# Side chains at a nanobody's interface with a DUF3828 protein

A phenylalanine on a strand, in a site otherwise made largely of loops, is the landmark of this target, a DUF3828 domain-containing protein from Hymenobacter. The binder is a nanobody.

Target: MLVSCACTHSASEETTASGAERPVPAHTTTDTAATPVAVVQQFLRWYAPQADELNQLPLVPAAYSEDSTDIYAVDLEAVDSYLTTLRSSGYVSAAYAAARRAEYQQWADTLRLHPQYDGPPAGFDYDPIIFSQDAEELTELLRATPHLQHHTTDSAQVVLPQPSHAQMPRTGLAFGLSRHTGHWQIDKIWPVFTD

Starting nanobody: EVQLVESGGGLVEAGGSLRLSCVASGLTYTPYSMAWFRQVPGQEREFVSHISADGDTTYYADSVKGRFTISRDNAKNAMYLQMNELKPDDTAVYYCAAIRTFPFGSSPRGEPDFWGQGTQVTVSS

Computed backbone of the complex, before any changes:
């Protein structure tokens, strides 16, 4: 499992996790790369080819106890490596990583105090970026027409609508973004009803 | 095993009010959001309202907005539907549903993982 520091940087510093880098394209990217919508779409395009590999990381593996009963526990080193990889995209913020790390820490504490024995704990069997058990939904999200809302100078929300289920209202995937040092980054991702 | 038990249904005249309750038992330590659905015999089940796991975000079908209010009390593992200005078209069996959320909010697409057995609401004209 990999563990790395998650950092938010302007163009001049990111040399650590993925081979030295400077994220900057010498190319000043197009204005599309600078908009909240573009950031969301570019993040998902970055995520798509590696989603399966990332979802195979054992963030909450089974661990054995003395009585040979499997107990599920959060592997915080794996969580840190996972979050560092997401941060290396440049599209998700330190705030996103910190919030997610805090959620995993809370669940690590909960599972330690109240062990679960019956298969993977509920809520850990979804892709945590797109909130889906169906990997084909990422293709649908990449084709969705984005809706920009709550847009201010430094804050924005982007919603990607999804097909409605016959009995359910239409849902979508929401992205909360903020702007720092001239760059938009994703702070939060969550499902919403869009009707 | 999670079980959801609805109560509070009954017969009421048009314009009247009812309050439905749903109590969950067999909890895991996973947060869940909750919803109300209703069904008239011979018809597909219809979404009524949804409330987030922390209780802060609610959503309503257009047919009930302004008349129905969803709420929850997580200390009691209970959800409520206050139904005001009831109409004959509100006559149905009302179902409580729960949607597991963890670590990242609601389950995919908001599809329920658990259902109650239903409580009858009948609104006479």
């Amino acid at each position: 499992m990999l563990v790395s520091c998650a950092c938010t940087h302007s163009a001049s510093e990111e040399t650590t996790a993925s081979g030295a880098e400077r994220p900057v394209p010498a190319h000043t990217t197009t204005d599309t790369a600078a908009t909240p919508v573009a950031v969301v779409q570019q993040f998902l395009r970055w995520y798509a080819p590696q989603a399966d590999e990332l979802n195979q990381l054992p963030l909450v593996p089974a661990a054995y106890s003395e009585d040979s009963t499997d107990i599920y526990a959060v592997d915080l080193e794996a969580v840190d490596s996972y979050l560092t990889t997401l941060r290396s995209s440049g599209y998700v913020s330190a705030a996103y990583a910190a919030a997610r790390r805090a959620e995993y820490q809370q669940w690590a504490d909960t599972l330690r105090l109240h062990p679960q024995y019956d298969g993977p704990p509920a809520g850990f069997d979804y892709d945590p970026i797109i909130f889906s058990q169906d990997a084909e939904e990422l293709t649908e999200l990449l084709r969705a027409t984005p809706h920009l809302q709550h847009h201010t100078t430094d804050s924005a929300q982007v919603v990607l609508p999804q097909p409605s289920h016959a009995q359910m209202p239409r849902t979508g995937l929401a992205f909360g973004l903020s702007r720092h040092t001239g760059h938009w980054q994703i702070d939060k991702i969550w499902p919403v009803f869009t009707d | 095993e999670v079980q959801l038990v609805e109560s509070g249904g009954g017969l009421v005249e048009a314009g009247g009010s009812l309050r439905l309750s749903c109590v969950a038992s067999g909890l895991t330590y996973t947060p869940y959001s909750m919803a109300w659905f209703r069904q008239v015999p011979g018809q597909e089940r219809e979404f009524v309202s949804h409330i987030s796991a922390d209780g802060d975000t609610t959503y309503y079908a257009d047919s009930v907005k302004g008349r129905f209010t969803i709420s929850r009390d997580n200390a009691k593992n209970a959800m409520y539907l206050q139904m005001n200005e009831l109409k004959p078209d509100d006559t149905a069996v009302y179902y409580c549903a729960a949607i597991r959320t963890f670590p990242f909010g609601s389950s995919p697409r908001g599809e329920p993982d658990f259902w109650g057995q239903g409580t009858q609401v009948t609104v006479s004209s």

At the start, that phenylalanine, target Phe193, lies against the binder's CDR2, while CDR1 meets target Trp107, His114 and Ala122. Numbering runs sequentially along each chain, without an antibody scheme.

Every structure and every change in binding here comes from a computer model's assessment of the interface, not from measurement. Each step makes its swaps on the template, the best design so far, and is compared with it.

## Step 1

Q: What does Tyr29→Ile + His50→Arg, in CDR1 and CDR2, do?

A: The pair comes out far behind in the prediction and is dropped. Tyr29 had rested against target His114 and hydrogen-bonded to it, while His50 lay on target Phe193. The variant cannot be placed reliably, so its contacts are unknown and neither swap can be singled out.

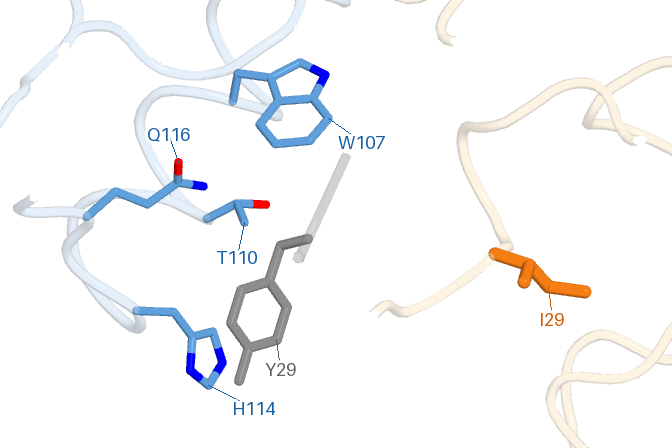
Tyr29→Ile laid onto the earlier pose, with the old side chain gray, the new one orange, and target Trp107, Thr110, His114 and Gln116 blue. Here and below, any dashes link polar atoms that lie close in one sampled model; some don't hold up in repeat predictions, and the text doesn't count them.

## Step 2

Q: How does Pro31→Met + Phe104→Asp, in CDR1 and CDR3, fare?

A: It is expected to hurt, so the template stays. Pro31 had leaned on target Trp107, and Phe104 grazed target Glu103. An aspartate near that glutamate might be repelled, but the variant's position is too uncertain to tell.

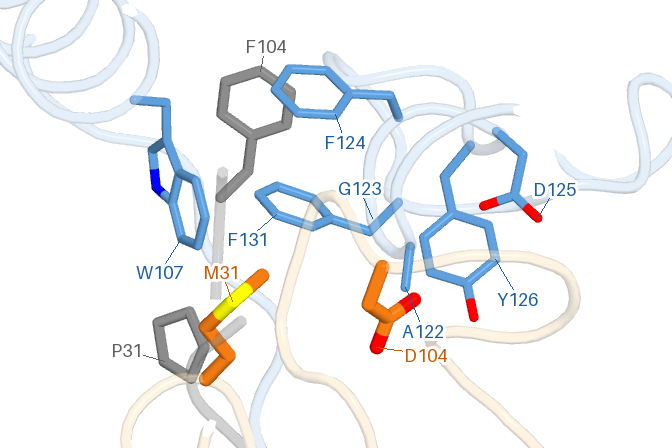
Pro31→Met + Phe104→Asp laid onto the earlier pose, near target Trp107, Tyr126 and Phe131.

## Step 3

Q: What follows from Phe102→Tyr in CDR3?

A: The predicted effect is positive, and Tyr102 enters the template. The phenylalanine only brushed target Gly123 and Phe124, whereas tyrosine settles against target Tyr126 and Phe131. Its added hydroxyl may favor a ring position that meets these aromatic neighbors more fully.

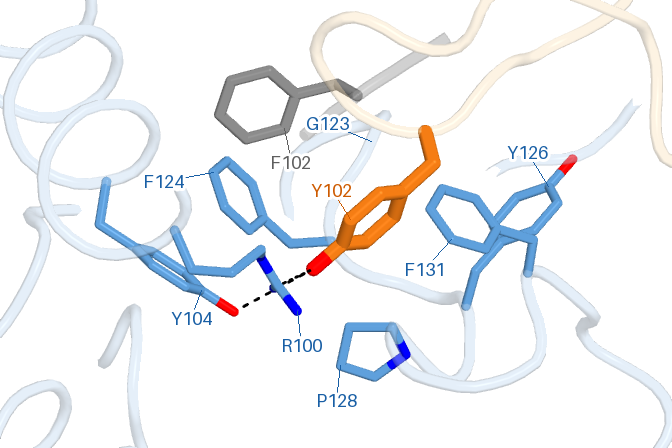
Phe102→Tyr with target Gly123, Phe124, Tyr126 and Phe131.

## Step 4

Q: What does Ser107→Val + Glu111→Asp, both in CDR3, bring?

A: The pair is predicted to boost binding, and both swaps are kept. Binder position 107 trades a hydrogen bond to the backbone of target Pro191 for broader nonpolar contact along Pro191, Val192 and Phe193. Where Glu111 skimmed a target loop, the shorter Asp111 hydrogen-bonds to its backbone at Ala166, Gln167 and Met168. Either swap could account for the gain, which comes despite a lost salt bridge between binder Arg100 and target Asp125.

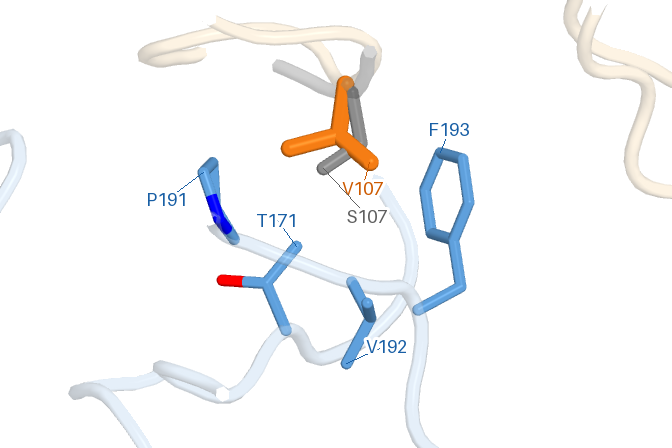
Ser107→Val beside target Pro191, Val192 and Phe193.

## Step 5

Q: What happens with Tyr102→Trp?

A: It comes out about level in the prediction, and tyrosine stays. Tryptophan retains contact with target Tyr126 and Phe131 and extends to Ser132 and Gln133, but lacks tyrosine's hydrogen bond to the Phe131 backbone. The extra surface may offset the missing bond.

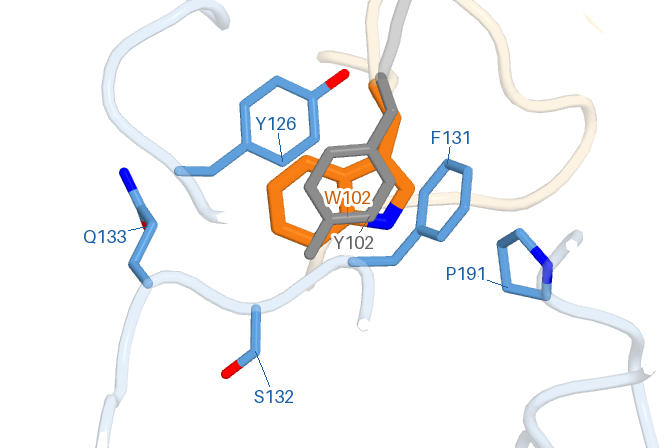
Tyr102→Trp with target Tyr126, Phe131, Ser132 and Gln133.

## Step 6

Q: How does Tyr102→Arg compare?

A: The predicted effect is strongly negative, and the swap is discarded. Arginine makes only glancing contact with target Gly123 and Phe131, giving up tyrosine's close fit and hydrogen bond. A flexible, charged chain seems a poor substitute for a ring on this aromatic patch.

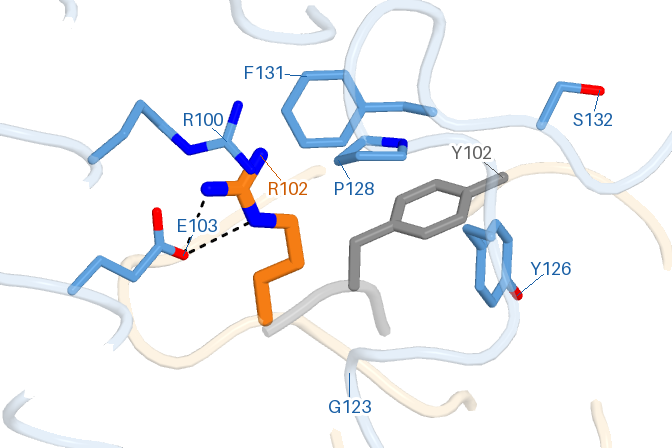
Tyr102→Arg near target Gly123, Tyr126 and Phe131.

## Step 7

Q: What does Tyr59→Gln do in CDR2?

A: It is predicted to diminish binding sharply, so Tyr59 remains. Tyrosine spans target Pro169 and Phe193 and hydrogen-bonds to the backbone of Asp195. Glutamine instead meets target Val192 and Phe193, bonding to the latter's backbone. The nanobody shifts and CDR1 loses contact with target Trp107 and Ala122, suggesting that the ring helps orient the whole binder.

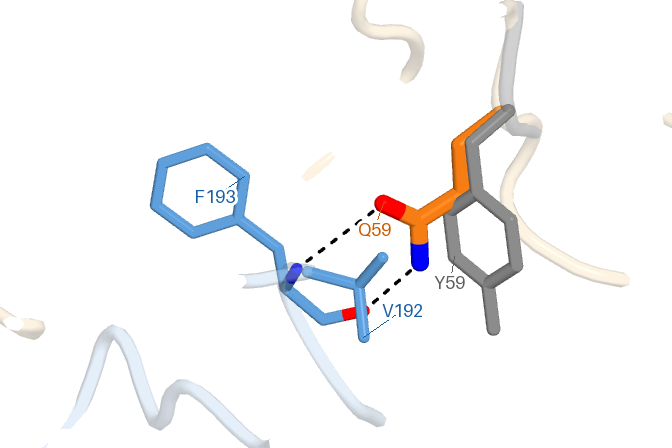
Tyr59→Gln, with the old binder laid onto the new pose, beside target Val192 and Phe193.

## Step 8

Q: What comes of Tyr59→Ile + Tyr102→Arg?

A: This variant falls far behind in the prediction and is set aside. It removes the rings that met target Pro169 and Phe193 on one side and Tyr126 and Phe131 on the other, and no dependable placement emerges. Arg102 was costly alone, so the isoleucine's share is unknown.

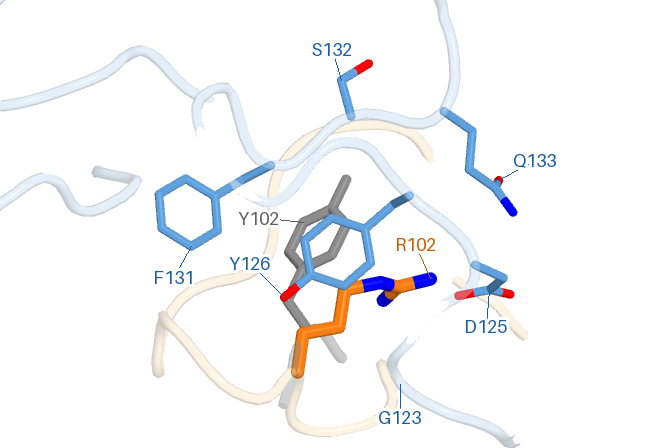
Tyr102→Arg with target Tyr126, Phe131, Ser132 and Gln133.

## Step 9

Q: How does Val107→Ser + Asp111→Ile turn out?

A: It is expected to hurt badly, leaving the template unchanged. Serine scarcely reaches target Pro191, where valine covered the strand through Phe193. Isoleucine's side chain cannot reproduce aspartate's hydrogen bonds to the target backbone and finds no lasting partner. Both losses plausibly matter, though this step cannot separate them.

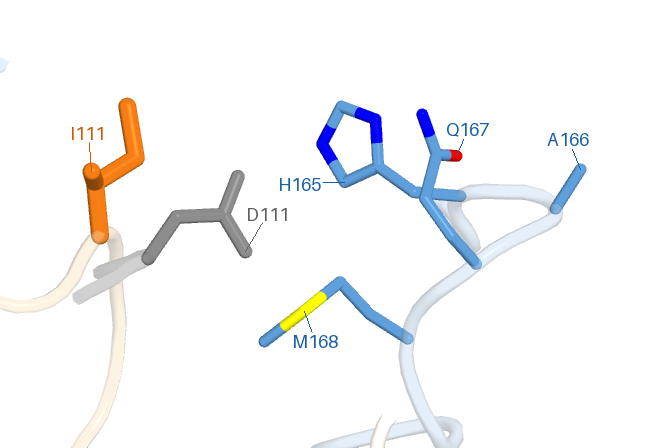
Asp111→Ile beside target His165, Ala166, Gln167 and Met168.

## Step 10

Q: What is the effect of Pro108→Val in CDR3?

A: The predicted effect is large and negative, so proline stays. Pro108 sits against target Met168 and Phe193, while the valine variant has no trustworthy pose. Since valine is also nonpolar, proline's ring shape or its restraint on the backbone may be what counts.

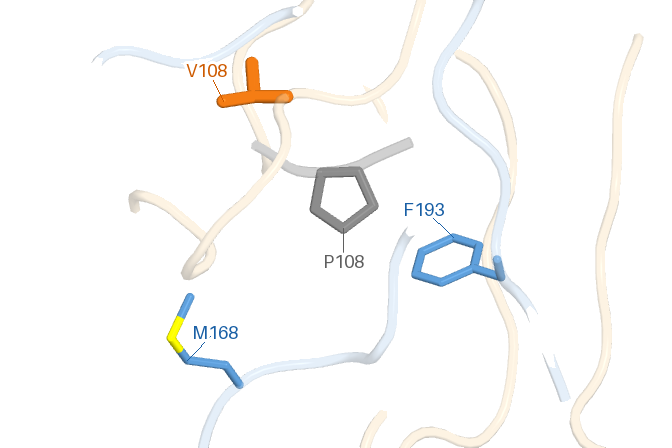
Pro108→Val with target Met168 and Phe193.

## Step 11

Q: What does Gly105→Ala change in CDR3?

A: It comes out ahead in the prediction and joins the template. Glycine had no consistent partner, but alanine touches target Phe131 and Pro191. Binder Ile99 also reaches target Met168, and Tyr102 moves its hydrogen bond from the backbone of target Phe131 to that of Gln133. The methyl group may fill a small gap or steady the loop.

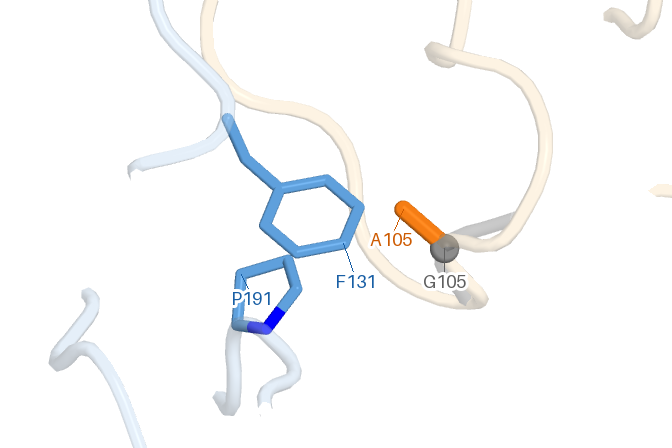
Gly105→Ala with target Phe131 and Pro191.

## Step 12

Q: How does Arg109→Lys fare in CDR3?

A: The predicted effect is roughly neutral, and arginine is retained. Lysine preserves the salt bridge to target Glu137 while shedding arginine's hydrogen bonds to target Gln162 and the Phe131 backbone. The positive charge therefore appears to matter more than those bonds.

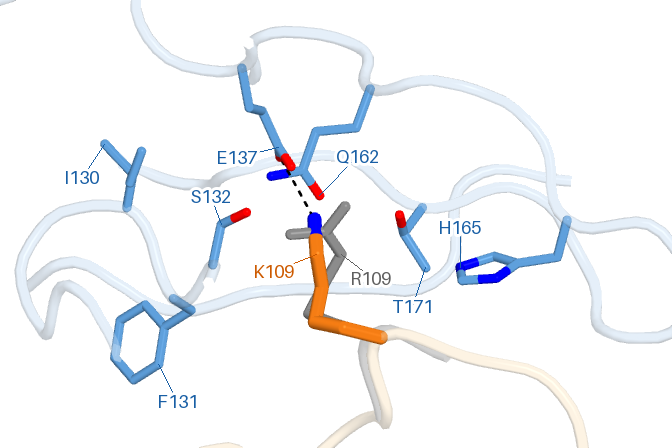
Arg109→Lys near target Phe131, Glu137 and Gln162.

## Step 13

Q: What results from Pro31→Ile + Pro108→Gln?

A: The pair is predicted to diminish binding greatly and is not kept. Ile31 still meets target Trp107, though neighboring CDR1 residues lose target His114 and Ala122. Polar Gln108 only skims target Met168 and Phe193, where proline sat firmly on Phe193. The result fits the sensitivity of position 108 in step 10, but Ile31 may contribute.

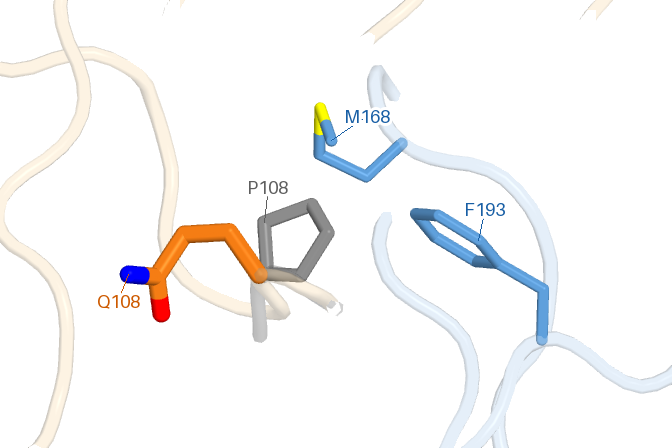
Pro108→Gln with target Met168 and Phe193.

## Step 14

Q: What does Thr30→Val + Pro103→Asn, in CDR1 and CDR3, do?

A: The pair is expected to help, and both swaps pass into the template. Valine touches target Ala122 as threonine did. Asn103 makes only faint contacts where proline fitted against target Trp107, Gly123, Phe124 and Tyr126, so the local contacts do not explain the gain. Loop rearrangement might: binder Arg100 regains its salt bridge to target Asp125 and binder Ser106 meets target Pro191, although Ala105 leaves target Phe131.

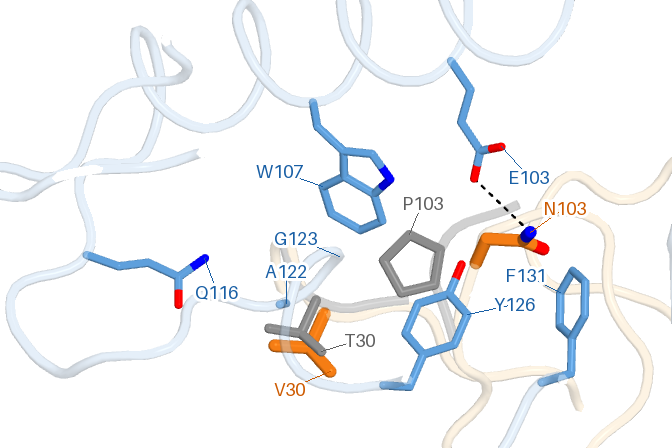
Thr30→Val + Pro103→Asn with target Trp107, Ala122, Tyr126 and Phe131.

## Step 15

Q: How does Tyr102→Arg behave on the present template?

A: It lands far behind in the prediction, and tyrosine stays. Arginine now finds hydrogen bonds, including to target Tyr104 and the backbone of Gly123 and Tyr126, but abandons target Phe131, Ser132 and Gln133. It also approaches the target's own Arg100. Charge repulsion and the lost ring contacts probably outweigh the new bonds.

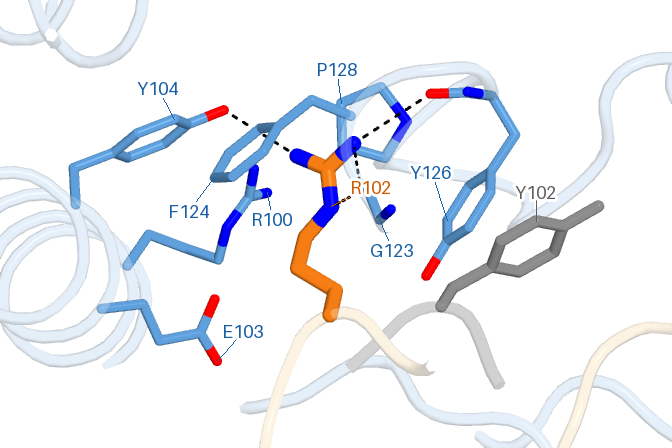
Tyr102→Arg near target Arg100, Tyr104, Gly123 and Tyr126.

## Step 16

Q: What happens with Tyr29→Lys in CDR1?

A: It is expected to hurt severely and is dropped. Tyrosine rests against target His114, whereas lysine holds no stable contact. A flat ring likely suits the histidine better than a mobile, charged chain, a reading consistent with step 1.

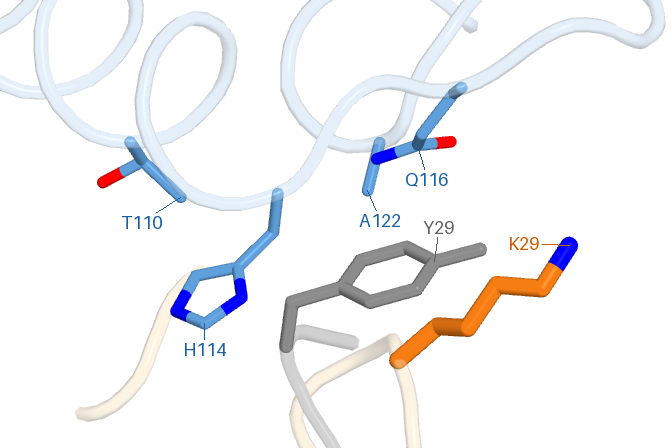
Tyr29→Lys near target Thr110, His114 and Gln116.

## Step 17

Q: What does Pro108→Ile bring?

A: The predicted effect is heavily negative, and the template holds. Proline lay against target Phe193, but the isoleucine variant cannot be positioned with any certainty. As with valine, a branched nonpolar chain seems unable to replace proline's geometry.

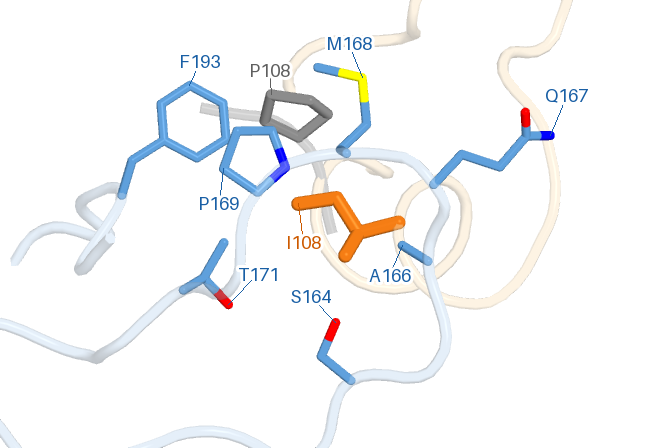
Pro108→Ile laid onto the earlier pose, near target Met168, Pro169 and Phe193.

## Step 18

Q: How does Tyr59→Asp turn out?

A: It is predicted to diminish binding steeply, so Tyr59 is kept. Aspartate still touches target Phe193 but loses Pro169 and the hydrogen bond to the Asp195 backbone. Like glutamine, it probably lacks the reach and flat surface needed to span this patch.

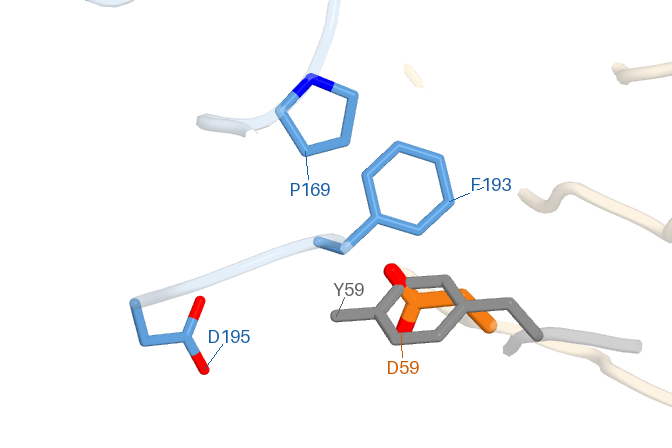
Tyr59→Asp with target Pro169, Phe193 and Asp195.

## The resulting design

The best design is the template from step 14, far ahead of the start in the prediction and with a confidently modelled interface. It carries Thr30→Val + Phe102→Tyr + Pro103→Asn + Gly105→Ala + Ser107→Val + Glu111→Asp.

Final nanobody: EVQLVESGGGLVEAGGSLRLSCVASGLTYVPYSMAWFRQVPGQEREFVSHISADGDTTYYADSVKGRFTISRDNAKNAMYLQMNELKPDDTAVYYCAAIRTYNFASVPRGDPDFWGQGTQVTVSS

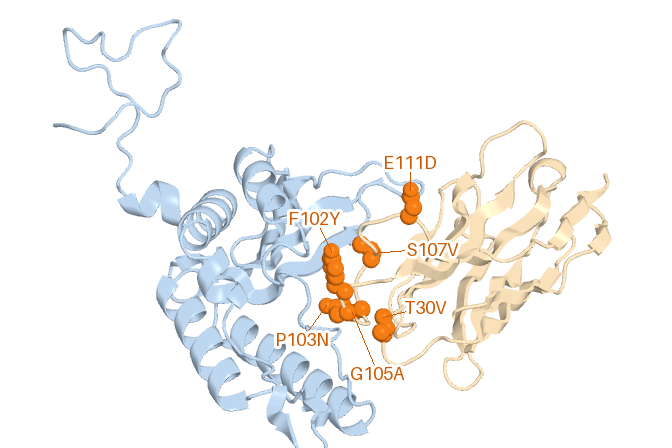
The whole final complex, with the target pale blue, the binder pale orange and side chains that differ from the start as orange spheres.

## What this target wants

The predictions favor aromatic anchors across the binder: Tyr29 against target His114, Tyr59 across target Pro169 and Phe193, and tyrosine or tryptophan at 102 against target Tyr126 and Phe131. Binder Phe37, Phe47, His50, Ile99 and Pro112 surround target Met168, though none was varied alone.

In CDR3, they favor proline at 108 against target Phe193, alanine over glycine at 105, and either arginine or lysine at 109 facing target Glu137. Nonpolar Val107 on the target's strand and short, hydrogen-bonding Asp111 at its loop are supported as a pair, as are binder Val30 and Asn103.

The predictions argue against lysine at binder position 29, smaller polar side chains at 59, arginine at 102 and every tested replacement of Pro108. Overall, they reward keeping these rings in place and making modest changes around them.